Designing a minibinder against a DUF3168 protein

How does a small protein grip a surface where greasy side chains sit among charged ones? That is the problem posed by this site on a DUF3168 domain-containing protein from Hyphomicrobiales. Its strands display leucine, valine and methionine alongside aspartate and glutamate, and covering the first kind risks stripping water from the second.

The target sequence: MDPAVELLQKVVAAMKADAGVAAFVGAKVYDRPPHKNSVPDVPSPYISLGPHDTITDELADCLDNVTVTFQIDVWSWGENLAYSRTEAGNIASAVRKALHRKPVDLTSGRNAELVHQGTRFLRDPDGTNHAAITFECMIDVTR

The starting binder, 70 residues long: EPRTYTDGMRALKKLLKELKAEDPSLKLEKFDFVRIGDDVIVHVIVEGKDGPITILIILTPDGIRIIITR

Co-folded model of the target and the binder:
Amino acid sequence: MDPAVELLQKVVAAMKADAGVAAFVGAKVYDRPPHKNSVPDVPSPYISLGPHDTITDELADCLDNVTVTFQIDVWSWGENLAYSRTEAGNIASAVRKALHRKPVDLTSGRNAELVHQGTRFLRDPDGTNHAAITFECMIDVTR
Amino acid sequence: EPRTYTDGMRALKKLLKELKAEDPSLKLEKFDFVRIGDDVIVHVIVEGKDGPITILIILTPDGIRIIITR
Repeated sequence: MDPAVELLQKVVAAMKADAGVAAFVGAKVYDRPPHKNSVPDVPSPYISLGPHDTITDELADCLDNVTVTFQIDVWSWGENLAYSRTEAGNIASAVRKALHRKPVDLTSGRNAELVHQGTRFLRDPDGTNHAAITFECMIDVTR
Repeated sequence: EPRTYTDGMRALKKLLKELKAEDPSLKLEKFDFVRIGDDVIVHVIVEGKDGPITILIILTPDGIRIIITR
């Protein structure tokens, strides 16, 4: 299995299993949320995966390392455009607490550890509060 | 906090960037990663224009020590 794909599957499972995260979103942690009429059809708040990339280190033939950078998106809104970013912020904090500096057991690599890189807060045009949480994970894929 | 593979790789990448700035021909010839309790040791051999360089990076919870033998 691709190490990045396996990593992200395990990240979703870890968030679902974390009591702090589940207190806000329940089981609403998705790779891609359910859609209806080409828009997400999930009540506020929820978590989905954003973009990821994989960079192969070119350090040496004797060292196979990949670095996966990925985004976790928190979505939060209320009854009107004035709904504050507090809920999104609290969920982002819970996600960081659940994942930061935590090991991930992979079959496709070794020594994976999630490192929080930052959280960016946005408000979408429809008034949705959005926290974009970035993690990095270096994975030893040496045979 | 225990040291990890990530800590070791970041230290190695930073050091190699600095060394390559002085000798762009550097090639990493050997890499060994060892975990001892809360510590990580990264041992590498790089080949440069003036011959091999042995590097030992010792990462402890208290800091990082780098030993270079030319």

All structures and binding effects described here are computed, with none measured.

At the start, the binder's first helix makes most of the contacts. Its Y5 and M9 lie against the target's N65 and M138, while its D7, R10 and K13 form salt bridges with the target's R101, E136 and D57. Each design alters the running best, initially this starting binder. Of the residues mentioned, those numbered 57 and above are the target's, and the rest are the binder's.

1. What do Y5→L, T6→N and L56→T do together? The design ranks about the same, so the starting binder stays. N6 trades threonine's hydrogen bond to the target's E113 for bonds to the backbone of E136 and M138, and the binder shifts. L5 reaches E113 but gives up tyrosine's contacts with N65 and M138 through D140. Position 56 has no lasting contact either way. Gains and losses may cancel.

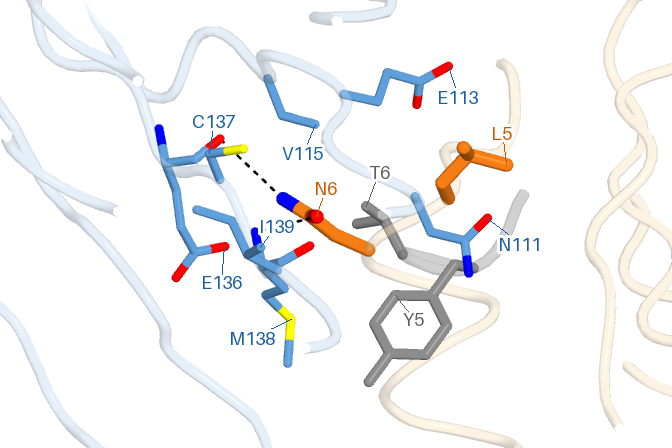
Y5→L and T6→N near the target's N111, E113, E136 and M138, with old side chains gray, new ones orange and target residues blue. In every panel, a dashed line is a polar contact in that particular model; the discussion ignores those that don't recur across predictions.

2. How about Y5→F, K13→E and L16→H, all in the first helix? This ranks far worse, and no reliable bound arrangement emerges. Phenylalanine lacks tyrosine's hydrogen-bonding hydroxyl, and E13 puts an acid where lysine pairs with the target's D57. Repulsion is a plausible cause, though the substitutions cannot be separated.

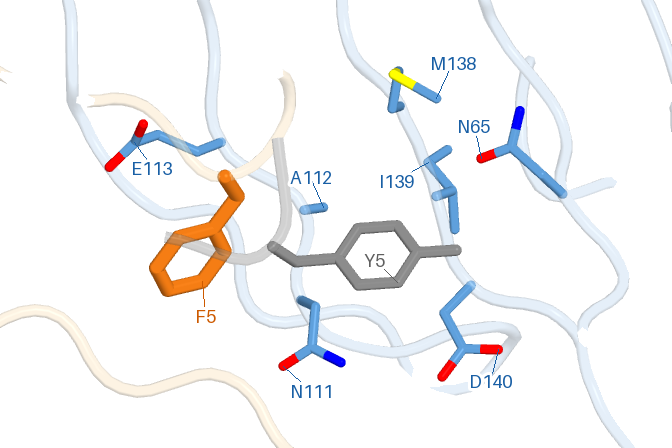
Y5→F beside the target's N65, N111, M138 and D140.

3. What if T6→N is paired with K13→I? The modelled interaction gets stronger, and this becomes the running best. The binder shifts, with N6 resting on the target's V115 and M138 and hydrogen bonding to E136 and the backbone of both E136 and M138. An amide, able to donate and accept, suits exposed strand backbone. I13 exchanges the D57 salt bridge for packing against L63 and N65. Either substitution may contribute.

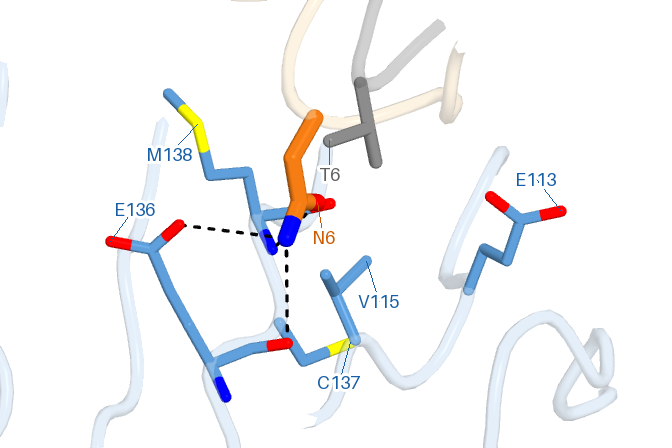
T6→N beside the target's V115, E136 and M138.

4. Where do T4→W and M9→T lead? They are expected to hurt badly, and the binder cannot be placed with confidence. In the running best, loop residue T4 touches the target's R101 and V115, while M9 stretches across N65, M138 and D140. Tryptophan may be too bulky for the first spot, or threonine too short for the second.

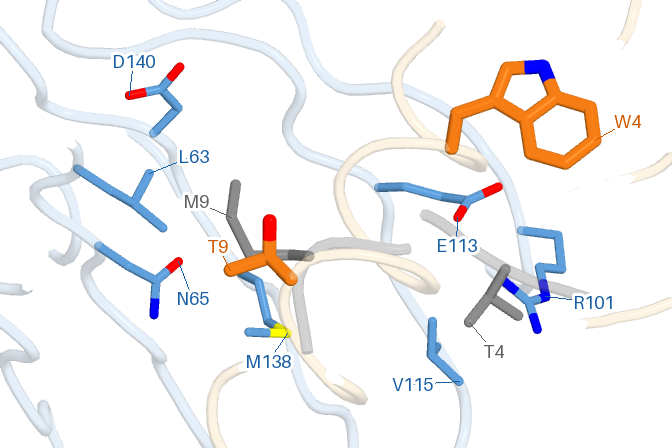
T4→W and M9→T with the target's N65, R101, V115 and M138.

5. What comes of Y5→L with F31→H? The design ranks far better and becomes the running best. L5 keeps tyrosine's contacts with the target's N111 and E113. On the binder's first strand, H31 still lies against L63 and D140, losing a backbone hydrogen bond to R110 but gaining a hydrogen bond to D140. A polar ring may suit that acidic neighbor, although leucine could share the credit.

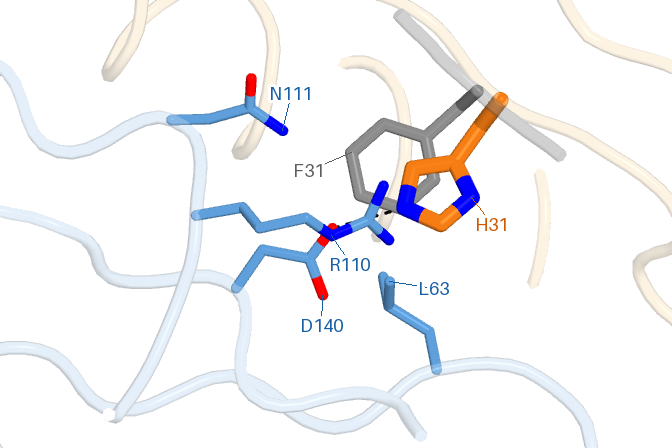
F31→H among the target's L63, R110, N111 and D140.

6. How do two acids, L5→E and L28→E, fare? They rank far worse, leaving the binding geometry uncertain. The leucines they replace cover the target's N111 and E113 from the helix, and C62 and L63 from the first strand. Glutamate is probably unwelcome both beside another acid and against a greasy patch.

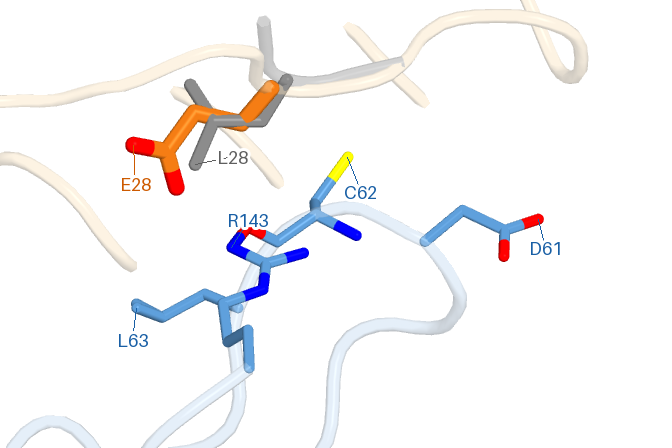
L28→E near the target's D61, C62 and L63.

7. And L12→Q with L16→E, farther along the helix? The modelled interaction gets much weaker. Q12 retains contact with the target's L63, but E16 leaves L59 and L63 for A60 and D61. Despite a hydrogen bond to D61's backbone, this brings like charges together, and the binder's K17 loses its salt bridge to D57. Both effects could add to the cost of lost packing.

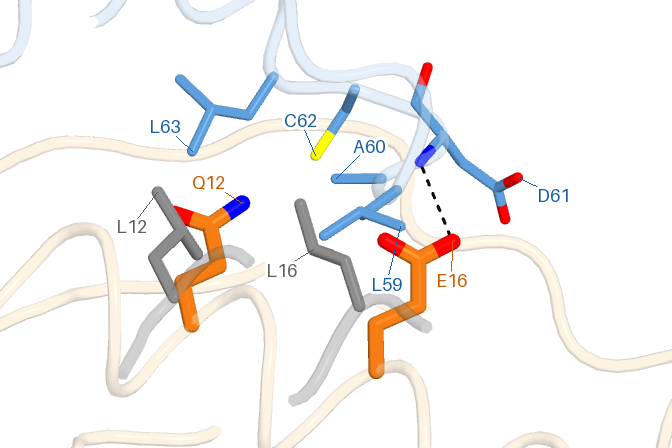
L12→Q and L16→E near the target's L59, D61 and L63.

8. What happens with P2→E, L5→D and N6→M near the binder's N terminus? The design ranks far worse, with no dependable model of the complex. The substitutions remove a proline that touches the target's R101, introduce an acid at the position facing E113, and discard the amide at the E136 and M138 backbone. Any of these could matter.

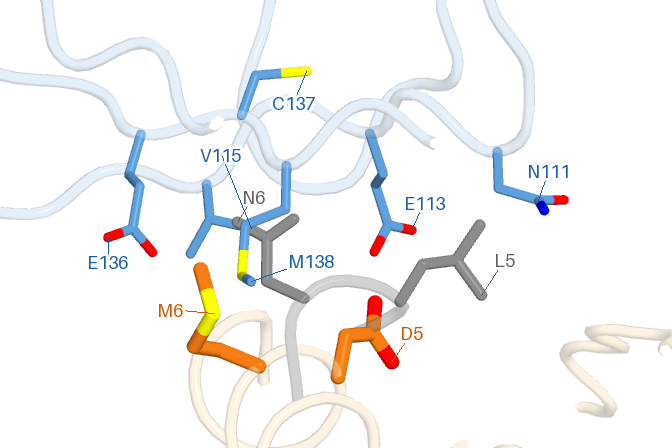
L5→D and N6→M, overlaid on the earlier design's pose, near the target's E113, E136 and M138.

9. Do two lysines, R10→K and L12→K, change things? They are expected to hurt a great deal. K10 preserves arginine's salt bridge to the target's E136 and its contact with M138, while K12 swaps L63 packing for a salt bridge to D140. The binder's M9 and I13 also lose touch with L63, but these changes do not clearly explain so large a drop.

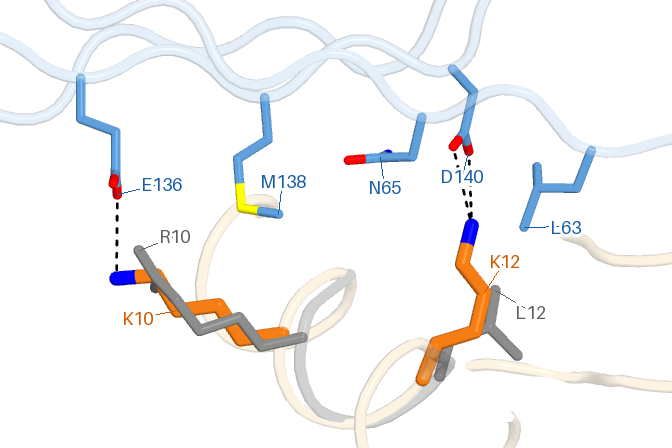
R10→K and L12→K with the target's L63, E136, M138 and D140.

10. What about T4→A, R10→K and K17→E? This combination ranks far worse. A4 touches the target's R101 instead of V115. K10 and E17 still lie against M138 and L59, but the salt bridges to E136 and D57 vanish, as do N6's bonds to the target backbone. Losing polar anchors along the helix probably outweighs H31's new hydrogen bonds to R110.

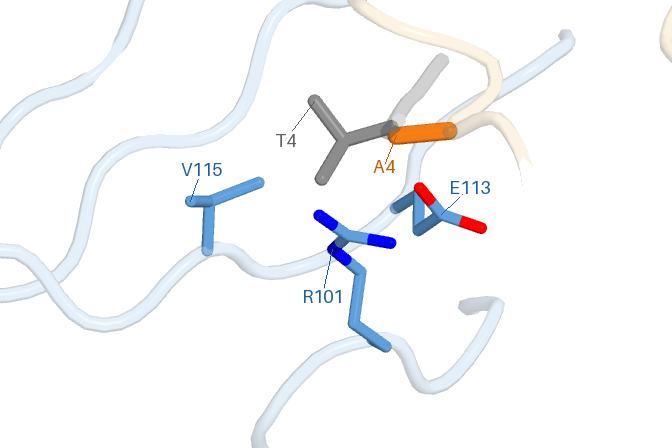
T4→A near the target's R101, E113 and V115.

11. How does the binder respond to L12→A, K20→L and R35→F? Its modelled interaction becomes much weaker. A12 lets go of the target's L63, and L20 of A60 and C62. On the first strand, F35 packs against N111 and A112, ending arginine's proximity to the positive R101 but also its salt bridge to E113. The binder shifts, and its new contacts apparently fail to compensate.

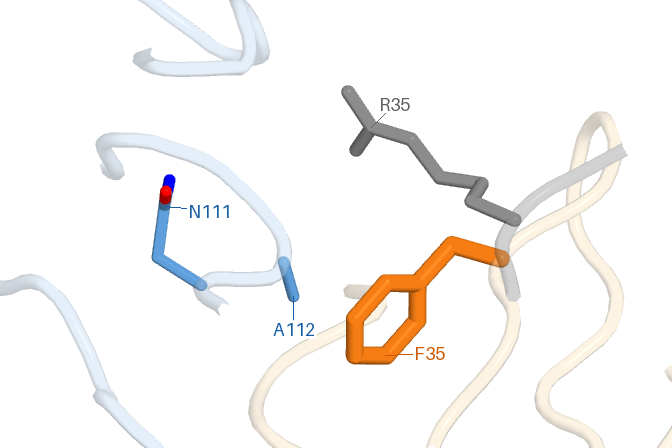
R35→F by the target's N111 and A112, with the old binder overlaid on the new pose.

12. What do the aromatic substitutions N6→Y and R35→F bring? The result ranks far worse and has no trustworthy docked structure. Tyrosine probably cannot reproduce asparagine's compact hydrogen bonding to the target's E136 and M138, and phenylalanine has no charge to pair with E113.

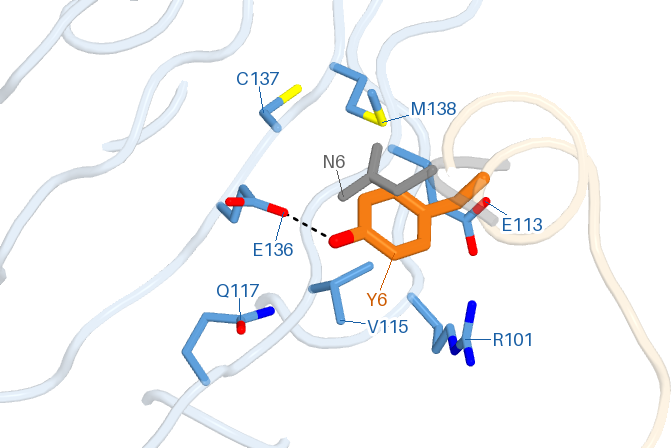
N6→Y beside the target's V115, E136 and M138.

13. What follows from shortening two side chains with L5→A and R35→Q? The pair is expected to hurt severely, and the binder's placement becomes uncertain. Both original residues meet the target's E113, L5 through packing and a backbone hydrogen bond, R35 through a salt bridge. Less bulk and less charge may together loosen this side of the interface.

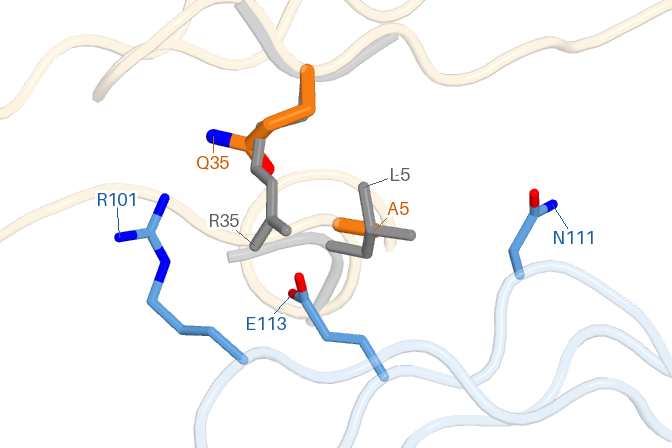
L5→A and R35→Q, overlaid on the earlier design's pose, near the target's R101, N111 and E113.

14. How do L12→R, F33→I and I53→K fare? The design ranks better and takes over as the running best. R12 exchanges contact with the target's L63 for a salt bridge to D140. I33 touches N111 as phenylalanine does, and position 53 stays out of steady contact. The bridge is a tempting explanation, but K12 also forms it in design 9, so arginine's shape or the accompanying substitutions may matter.

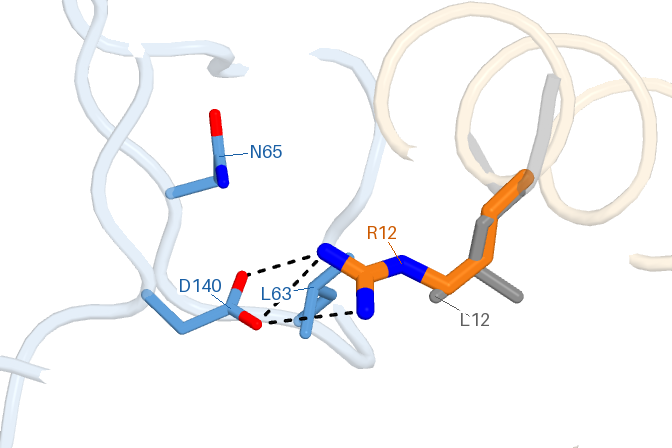
L12→R near the target's L63, N65 and D140.

15. Does exchanging the bases, R12→K and K17→R, make a difference? Yes, the modelled interaction gets weaker. Both salt bridges, to the target's D140 and D57, survive, as does position 17's contact with L59. Elsewhere R35 stops packing against E113, while H31 and D32 gain bonds to R110. The contacts offer no clear explanation.

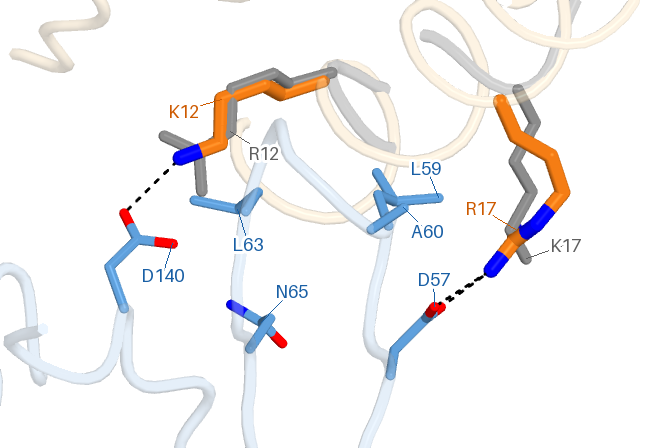
R12→K and K17→R with the target's D57, L59 and D140.

16. What is the effect of E1→S and K20→H? They are expected to help, and both join the running best. Neither new residue contacts the target consistently, and the outgoing K20 only grazes D61. The binder's K17 gains packing against D57 and R35 loses it against R101, but the reason for the improvement is unclear.

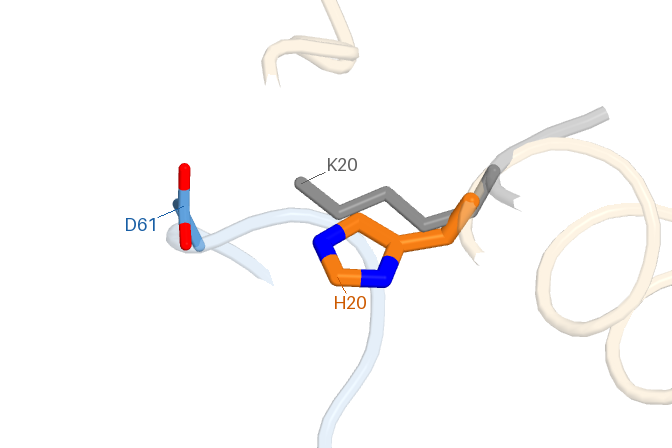
K20→H near the target's D61.

17. What about neighboring substitutions on the first strand, K27→Y and L28→E? The design ranks far worse. Leucine sits against the target's C62 and L63, whereas E28 merely brushes C62, as does Y27 from a previously uninvolved position. The binder's I13 also loses D57 and L59. Together with design 6, this suggests that position 28 needs a hydrophobic side chain.

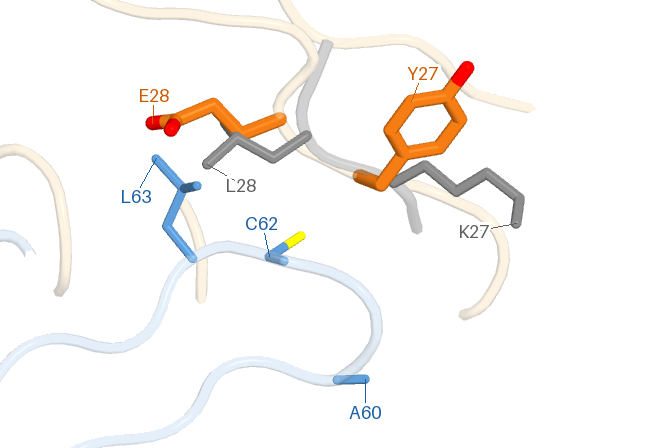
K27→Y and L28→E near the target's A60, C62 and L63.

18. Where do N6→L and L16→I take the design? The modelled interaction weakens sharply. L6 covers the target's V115, E136 and M138 but makes none of asparagine's hydrogen bonds, suggesting that filling this space is not enough. I16 also scarcely reaches L59, which leucine packs against, so the blame may be shared.

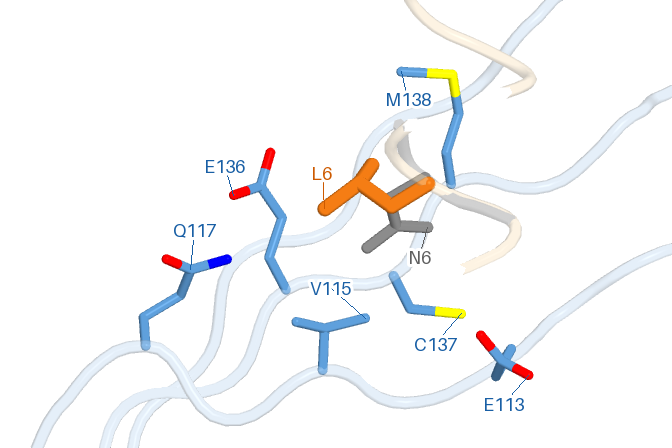
N6→L beside the target's V115, E136 and M138.

19. What happens when two helix arginines are replaced, R10→L and R12→N? This ranks far worse. L10 stays on the target's M138 but cannot form the salt bridge to E136, and N12 loses D140 without finding another steady partner. N6's hydrogen bond to the E136 side chain also goes. Leaving these acids without their partners probably accounts for the drop.

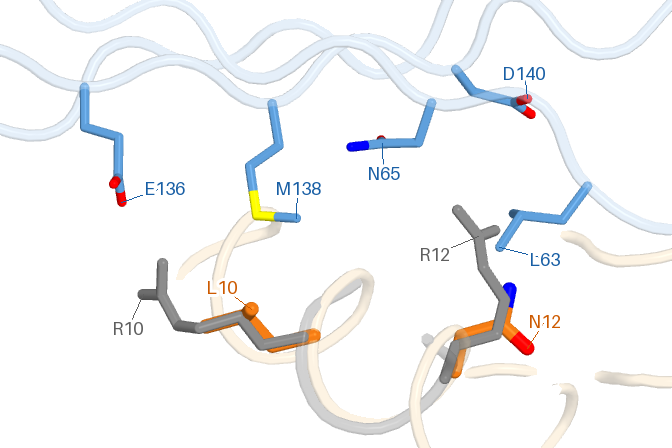
R10→L and R12→N with the target's E136, M138 and D140.

The overall best is design 16, which ranks far better than the start and has a confidently predicted interface. It carries E1→S, Y5→L, T6→N, L12→R, K13→I, K20→H, F31→H, F33→I and I53→K.

Its sequence: SPRTLNDGMRARIKLLKELHAEDPSLKLEKHDIVRIGDDVIVHVIVEGKDGPKTILIILTPDGIRIIITR

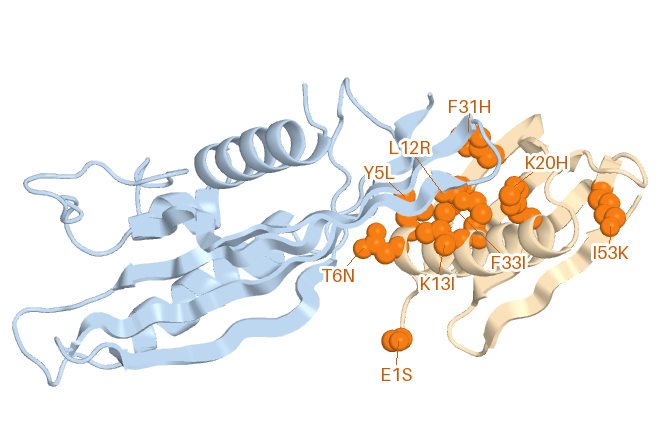
The final complex, with the target pale blue, the binder pale orange and side chains that differ from the start as orange spheres.

What does this target want from a binder? Every design changes several residues, so individual preferences remain inferences. The predictions favor a helix with asparagine at position 6, hydrogen bonding to the target backbone at E136 and M138, and positive side chains facing the target's acids: R10 at E136, R12 at D140 and K17 at D57. From the first strand, R35 pairs with E113.

Between these anchors, the predictions favor hydrophobic packing, with L5 and M9 against the target's N111, M9 also on M138, I13 and L16 on L59, and L28 on C62 and L63. H31 and I33 add cover over L63 and N111. They disfavor acids at binder positions 5, 13, 16, 17 and 28, hydrophobic replacements for N6, and the loss of positive charge at 10, 12 or 35. Even designs that swap arginine for lysine rank worse, so matching the charge may not be enough.